# A minibinder against a GntR family regulator, residue by residue

A leucine ends the target chain shown here, and side chains from both helices of the starting binder gather around it. The target is a bacterial GntR family transcriptional regulator, possibly just one domain of it, and the binder is an 84-residue minibinder. Every structure and every effect on binding described here is computed, not measured.

Target sequence: MNIVVSNTSGVPIYEQIAKAIKNEILSGDLKENSALPSIRSLASELRVSVITTKRAYEELERDGFIYTLPGKGSYVAEQNKELLMEEKLREIEEKLGEAIDIANSIGLNFEELVGMLKTLKEL

Starting binder: NRMLRLKVRVIESEIRKAAAKYAENAREYRAVARKLARSSDGDERDLLKDELEELTFQMTAFVNRLAKLYRHLEKAQEELAASQ

This is the structural model for those sequences.
């Protein structure tokens, strides 16, 4: 499992872990019903606390990306990846449309709006 | 130079957000530390100590992000100065 965590991003480490695993599930690299590493094993591999790793797994389970079988471990839950992707694309479209409308209302031109987006992406 | 001023403004906004998140975590750290100081239950104390470690990791992450943002700000301010 290829997870890189960083103290330089300003994002809590448990969120970085959860996002990385979620992305692997959504990409299909982690298949439905496959086992995740134990919390202890992953914490050792990433050199982070067991509590941080446990919190990441709890978030993934709360969001429906994994399930836990007592005494056996955590597993990838079934996903409707196409429906989820479509929902996220609609959300992006809505937010971009709102940003465009706001920019128009204050006279912020297209080049300036794109510049703001590029700056945010760099940070 | 309106574009460069907008760039500086965006970076400054991100700095304010990161500083606010650091302050929130520092407040939580102090609250957990006070609870640990009053606790005599070994299992509770162990959980509170683990929570303090996680908060320390999070606060370090925000300090590092602030350092990165200030480097971006310095570079953007140099670009703005050079454009005037």
């Amino acid at each position: 499992m290829n997870i890189v965590v960083s103290n330089t991003s300003g994002v809590p480490i448990y969120e970085q872990i959860a996002k990385a695993i979620k992305n692997e599930i959504l990409s299909g690299d982690l298949k439905e019903n496959s086992a995740l590493p134990s919390i202890r094993s992953l914490a050792s591999e990433l050199r982070v606390s067991v509590i941080t790793t446990k919190r990441a797994y709890e978030e993934l389970e709360r969001d429906g990306f994994i399930y836990t079988l007592p005494g056996k471990g955590s597993y990838v839950a079934e996903q409707n990846k196409e429906l989820l992707m479509e929902e996220k694309l609609r959300e992006i479209e809505e937010k971009l449309g709102e940003a465009i409308d706001i920019a128009n209302s204050i006279g912020l031109n297209f080049e300036e709006l794109v510049g703001m987006l590029k700056t945010l992406k760099e940070l | 130079n309106r574009m460069l001023r907008l760039k500086v403004r965006v970076i400054e906004s991100e700095i304010r957000k990161a500083a606010a998140k650091y302050a929130e975590n520092a407040r939580e750290y102090r609250a957990v530390a006070r609870k640990l100081a009053r606790s005599s239950d070994g299992d509770e104390r162990d959980l509170l100590k683990d929570e303090l470690e996680e908060l320390t990791f999070q606060m370090t992450a925000f300090v590092n992000r602030l350092a990165k943002l200030y480097r971006h700000l310095e570079k953007a301010q140099e670009e703005l100065a050079a454009s005037q």

The binder's first helix lies against the target's C-terminal region, from Gly107 to Leu123. Its second helix meets the target's N-terminal stretch, from Asn7 to Ile13, and also reaches target Leu123. Replacements are always in the binder, and each variant is compared with the parent sequence, meaning the best design up to that point.

## The face toward the target's C-terminal helix

Is Val10→Asp with Leu69→Val a gain-of-affinity combination? Binder Val10 rests against target Met116, Thr119 and Leu120, while binder Leu69 touches target Leu123.

Result: No, predicted affinity falls sharply, and the binder can no longer be placed reliably. Burying a carboxylate in a largely nonpolar patch is a likely cause, though shortening residue 69 may also contribute.

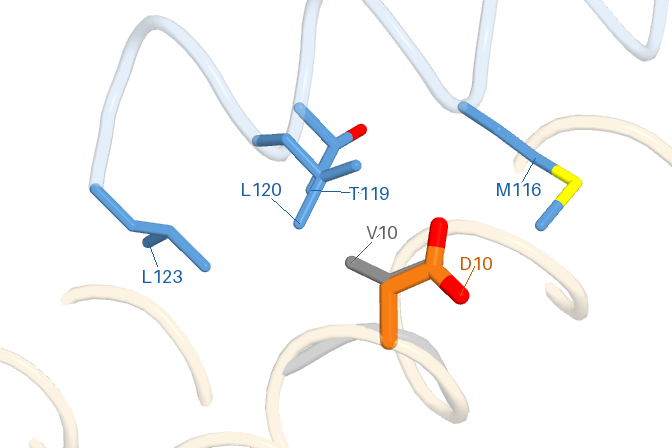
Val10→Asp is laid onto the parent's pose near target Met116, Thr119, Leu120 and Leu123, with the old side chain gray, the new one orange and target residues blue. In every panel, a dashed line is a polar contact in that particular model; the description keeps to bonds found in a majority of the models.

Do Ile11→Arg and Glu14→Leu together strengthen the binder's hold? Both original residues touch target Leu123, and binder Glu14 also lies against target Leu120.

Result: No, modelled binding gets much weaker, with no dependable arrangement of the complex. A charged arginine may suit the target's terminal leucine poorly, but the effects of the two replacements cannot be separated.

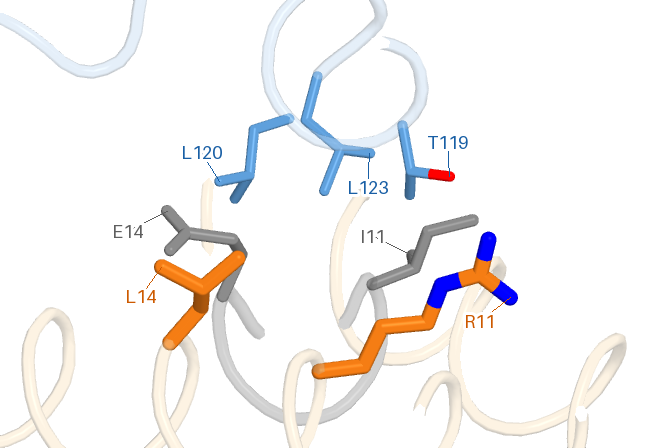
Ile11→Arg and Glu14→Leu are shown with target Thr119, Leu120 and Leu123.

Imagine a binder that differs from the parent sequence only by Lys7→Ile, where the lysine just grazes target Thr119. How would its affinity compare?

Result: Predicted affinity is far lower, and the binder's position becomes uncertain. So light a contact does not explain so large a loss.

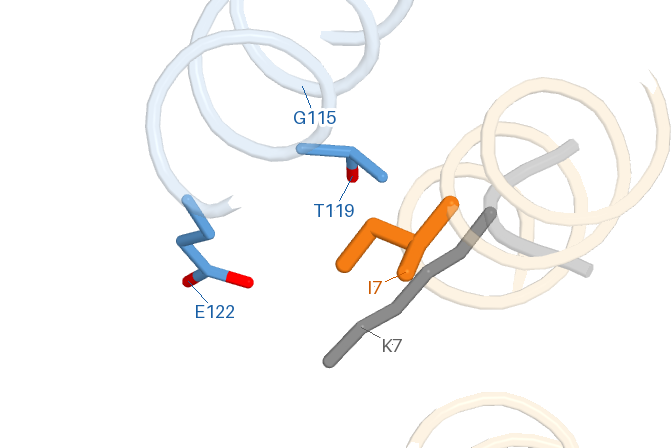
Lys7→Ile is laid onto the parent's pose beside target Gly115, Thr119 and Glu122.

## Along the middle of the binder chain

What happens to binding when the binder carries Asn25→Leu? This first-helix asparagine has no lasting contact with the target.

Result: Binding is predicted to stay level. Leucine finds no steady partner either, which probably explains why the change in polarity matters little.

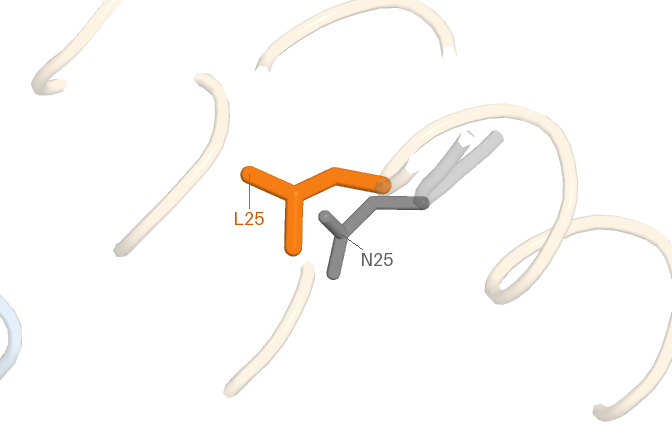
Asn25→Leu is shown, with no target residue near enough to draw.

Would the Asp50→Ser variant be a stronger or a weaker candidate? The aspartate sits on the second helix without consistently touching the target.

Result: Neither; it seems equivalent in the prediction. Serine makes no regular contact, and binder Ala61 loses its packing against target Asn7 at no evident cost. The starting design remains the parent sequence.

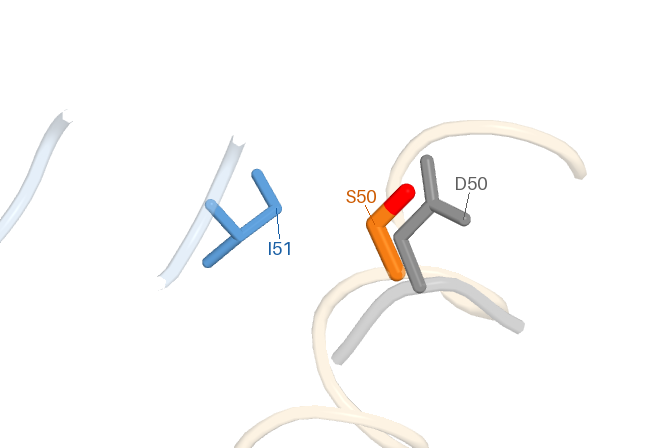
Asp50→Ser is shown near target Ile51.

## The ends of the C-terminal patch

What is Glu14→His likely to do to binding? The glutamate lies along target Leu120 and Leu123.

Result: It is predicted to diminish binding, and no trustworthy placement emerges. Glutamate's flexible stem may fit these leucines better than a ring does. The earlier variant with a branched leucine here is consistent with a need for that shape, although it carries another replacement too.

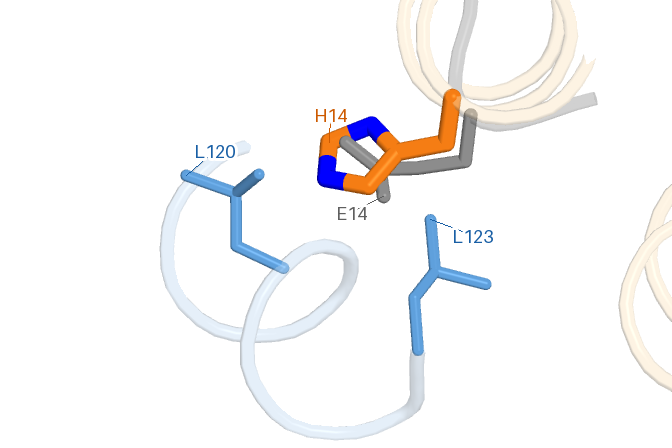
Glu14→His is shown with target Leu120 and Leu123.

Is Arg2→Thr a gain-of-affinity replacement? Near the start of the first helix, the arginine hydrogen-bonds to the backbone of target Gly107 and lies against target Glu112, forming a salt bridge.

Result: No, it reduces predicted affinity and leaves the binding geometry unresolved. Threonine is short and uncharged, so it presumably cannot reproduce either polar link.

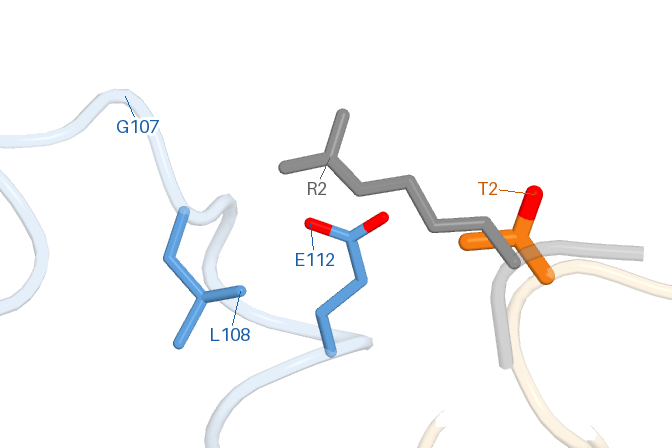
Arg2→Thr is shown with target Gly107, Leu108 and Glu112.

## Around target Ile13 and Ser49

Does Gln58→Asn strengthen the binder's hold on the target? The glutamine, on the second helix, leans against target Pro12.

Result: Yes, it strengthens modelled binding. Asparagine keeps the proline contact and adds a hydrogen bond to the backbone of target Ile13, probably because the shorter side chain positions its amide better. Binder Glu54 also gains a hydrogen bond to target Ser49, while binder Ala61 and Phe62 settle against target Gly10 and Pro12, respectively. Asn58 joins the parent sequence.

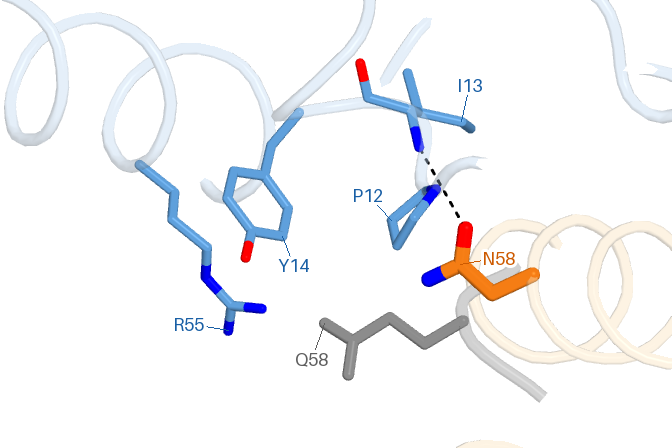
Gln58→Asn is shown with target Pro12, Ile13, Tyr14 and Arg55.

Suppose the only change to this parent is Glu54→Asp. How would affinity compare? The glutamate touches target Ile13 and Thr52 and hydrogen-bonds to target Ser49 and Thr52.

Result: Computed affinity is higher. Aspartate retains both hydrogen bonds, adds one to the backbone of target Ser49, and nestles against target Ile13, Val48 and Ser49. Binder Asp50 now meets target Ser49, and binder Phe62 meets target Gly10. The shorter acid seems well suited to the start of a target helix, where backbone amides and hydroxyls can donate hydrogen bonds. Asp54 is carried forward.

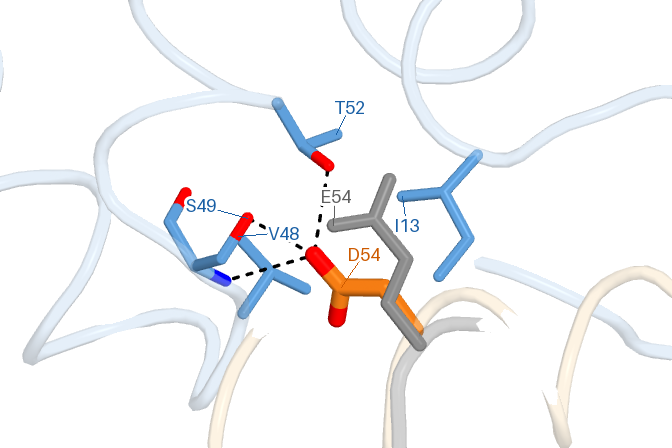
Glu54→Asp is shown with target Ile13, Val48, Ser49 and Thr52.

## Side chains across both helices

What happens to binding with Arg5→Glu? This first-helix arginine has no regular partner on the target.

Result: Binding is expected to stay level. Glutamate is similarly unengaged, so the charge reversal probably goes unfelt at the interface. The parent keeps Arg5.

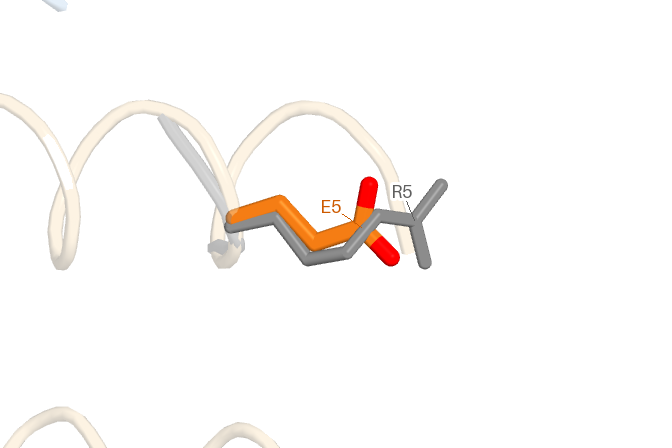
Arg5→Glu is shown, with no target residue within drawing range.

Would Phe62→Tyr make a stronger or a weaker candidate? The phenylalanine lies over target Gly10 and Pro12.

Result: Neither; the two are modelled as about equivalent. Tyrosine only brushes those residues, and its added hydroxyl brings no apparent benefit. The parent keeps Phe62.

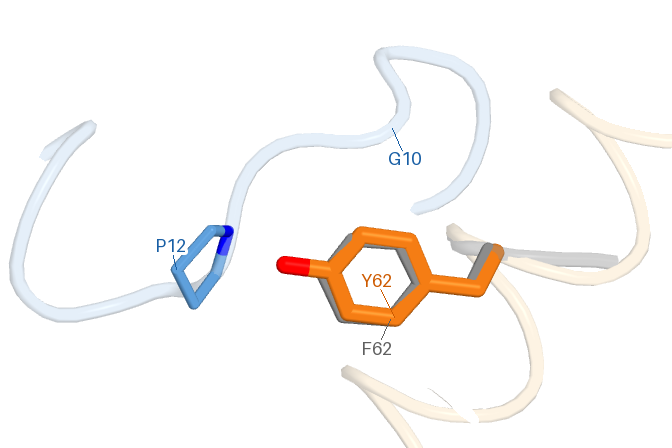
Phe62→Tyr is shown with target Gly10 and Pro12.

What is Glu51→Phe likely to do to binding? This second-helix glutamate rests against target Ile51.

Result: It is predicted to enhance binding. Phenylalanine meets the same isoleucine, and a nonpolar ring is plausibly a better neighbour for it than a carboxylate. Binder Leu47 also comes into contact with target Val50, although a backbone hydrogen bond between binder Ala61 and target Asn7 is lost. Phe51 enters the parent sequence.

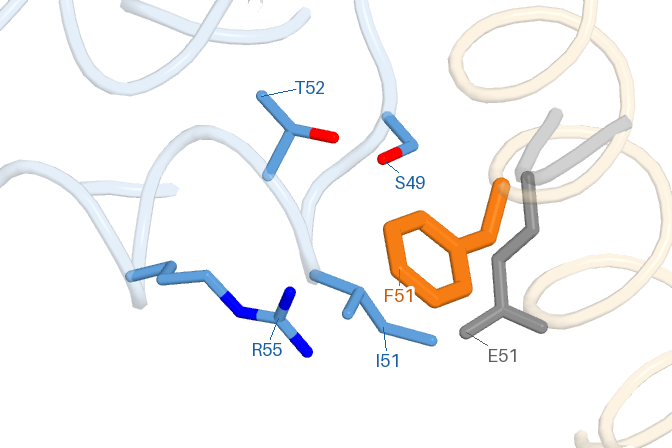
Glu51→Phe is shown with target Ser49, Ile51, Thr52 and Arg55.

Is Lys68→Arg a gain-of-affinity replacement? The lysine, farther along the second helix, makes no persistent target contact.

Result: No, predicted affinity is essentially unchanged. Arginine preserves the charge and likewise finds no steady partner, so there seems little to distinguish them. The parent keeps Lys68.

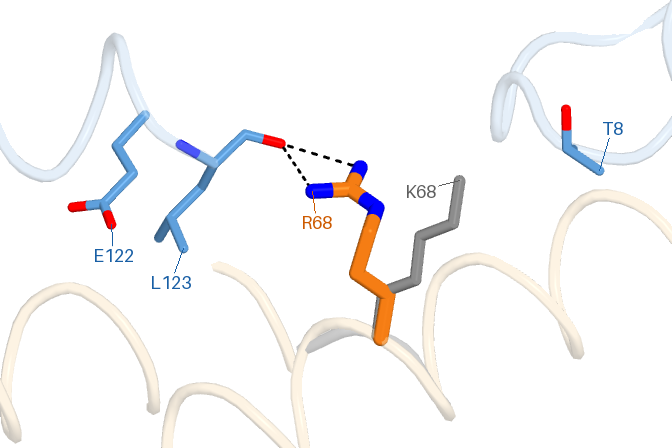
Lys68→Arg is shown with target Thr8, Glu122 and Leu123.

Does Met3→Leu tighten the binder's grip? The methionine, on the first helix, lies across target Glu111 and Glu112.

Result: No, computed binding stays roughly where it was. Leucine touches the same glutamates, suggesting that either nonpolar side chain can cover their carbon stems. The parent keeps Met3.

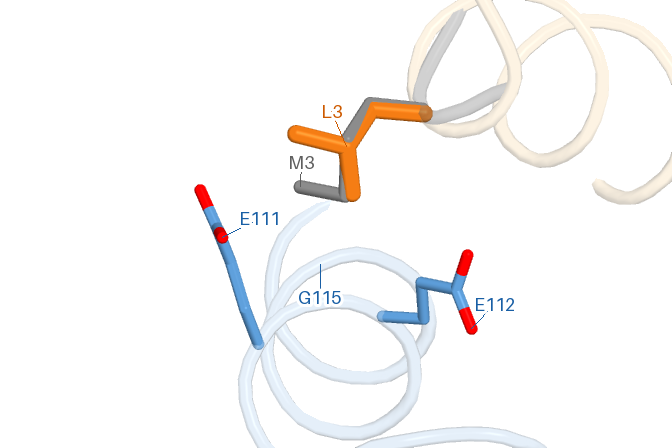
Met3→Leu is shown with target Glu111, Glu112 and Gly115.

## The aromatic face of the second helix

Imagine the parent sequence with only Phe57→Glu changed. How would its affinity compare? The ring spreads over target Val5, Ser6, Asn7 and Ile13.

Result: Predicted affinity is lower. Glutamate hydrogen-bonds to target Asn7 and still touches target Ile13, but leaves target Val5 and Ser6 behind. The new bond apparently cannot repay the loss of broad aromatic packing.

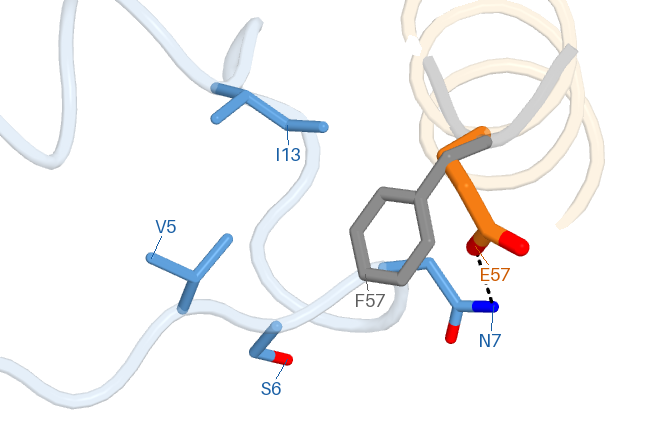
Phe57→Glu is shown with target Val5, Ser6, Asn7 and Ile13.

What happens to binding when the binder carries Phe51→Asp? The phenylalanine sits against target Ile51.

Result: Binding deteriorates greatly in the prediction. Aspartate hydrogen-bonds to target Ser49 but gives up the isoleucine. Binder Leu47 parts from target Val50, and binder Glu28 loses a salt bridge to target Arg55, although binder Ala61 regains its backbone bond to target Asn7 and its contact with target Gly10. Both acids tried here trail phenylalanine, which suggests a preference for nonpolar surface. The parent retains Phe51.

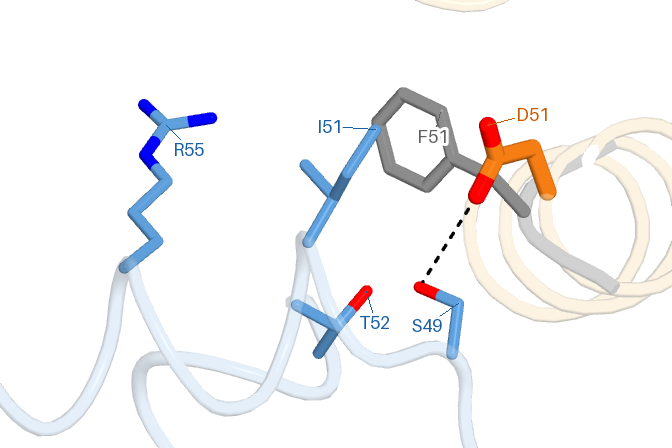
Phe51→Asp is shown with target Ser49, Ile51, Thr52 and Arg55.

## Near the two ends of the target chain

Would a variant with Tyr22→Lys and Ala61→Ser be a stronger or a weaker candidate? Binder Tyr22, on the first helix, has no stable target contact, while binder Ala61 touches target Asn7.

Result: Stronger, the prediction suggests. Serine keeps that contact and hydrogen-bonds to the backbone of target Ser9 and Gly10, whereas the lysine remains unengaged. A small hydroxyl fitting against the loop is the more visible explanation, but neither replacement is tested alone, so the gain belongs to the pair. Both are carried forward.

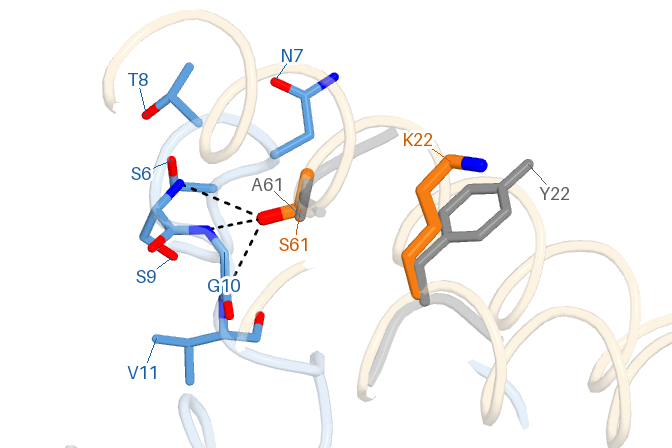
Ala61→Ser and Tyr22→Lys are shown with the target stretch from Ser6 to Val11.

What is Lys68→Tyr likely to do to binding? In the current parent, the lysine only skims target Leu123.

Result: Likely nothing, according to the prediction. Tyrosine rests against target Leu123 and hydrogen-bonds to the backbone of target Glu122, and it is unclear why these additions bring no gain. The parent again keeps Lys68.

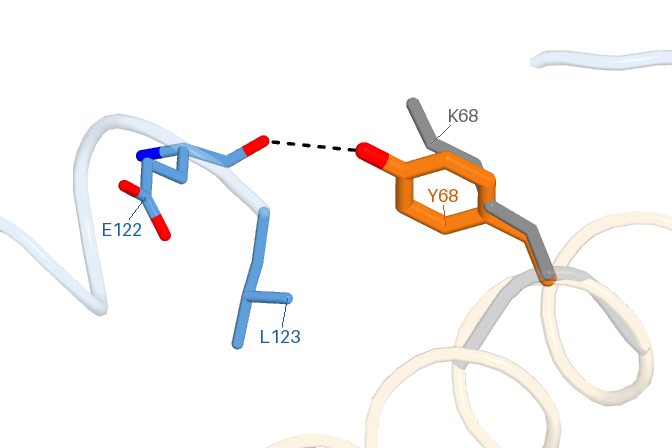
Lys68→Tyr is shown with target Glu122 and Leu123.

Is Thr60→Ile a gain-of-affinity replacement? This second-helix threonine touches target Asn7.

Result: No, computed affinity is about the same. Isoleucine has similar branching and preserves the contact, so the threonine hydroxyl appears dispensable. The replacement is not adopted.

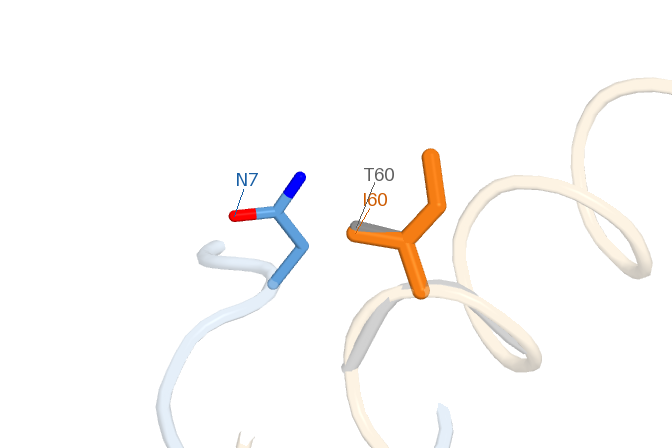
Thr60→Ile is shown with target Asn7.

## The whole interface

The best design carries Tyr22→Lys, Glu51→Phe, Glu54→Asp, Gln58→Asn and Ala61→Ser. It is predicted to bind far better than the starting binder, and its interface is modelled with confidence.

Final binder: NRMLRLKVRVIESEIRKAAAKKAENAREYRAVARKLARSSDGDERDLLKDFLEDLTFNMTSFVNRLAKLYRHLEKAQEELAASQ

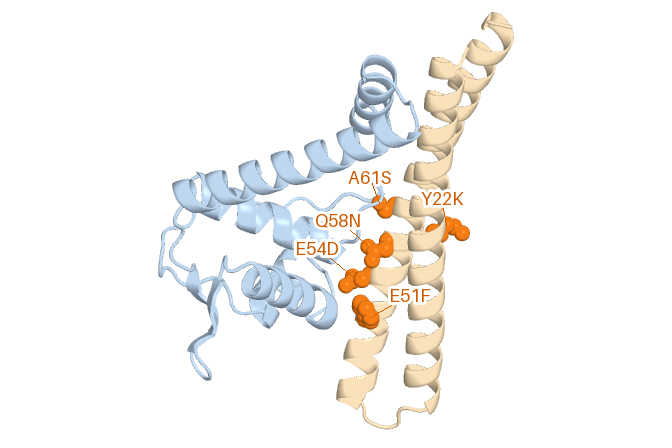
The final complex is shown with the target pale blue, the binder pale orange and the side chains that differ from the start as orange spheres.

What does this target want from a binder? At its C-terminal region, the predictions favor preserving the starting arrangement. That means a long, positive Arg2 on the binder for target Gly107 and Glu112, and the binder's nonpolar Leu6, Val10, Ile11 and Leu69 across the patch that includes target Met116, Leu120 and Leu123. Support for those nonpolar residues comes only from contacts and paired replacements. Binder Lys7 and Glu14 are also favored over the alternatives tried.

Along the binder's second helix, the predictions favor aromatic packing combined with short polar side chains that reach the target's backbone. Binder Phe51 covers target Ile51, and binder Phe57 spans target Val5 to Asn7 as well as Ile13. Binder Asp54 bonds to target Ser49 and Thr52, and binder Asn58 to target Ile13, each doing better than its longer counterpart. Binder Ser61, favored together with Lys22, bonds to target Ser9 and Gly10.

The replacements tried at binder positions 3, 5, 25, 50, 60, 62 and 68 make little predicted difference. The predictions argue against disturbing the first helix's nonpolar face with charged residues, and against exchanging the rings at binder positions 51 and 57 for acids, even when the acid gains a hydrogen bond.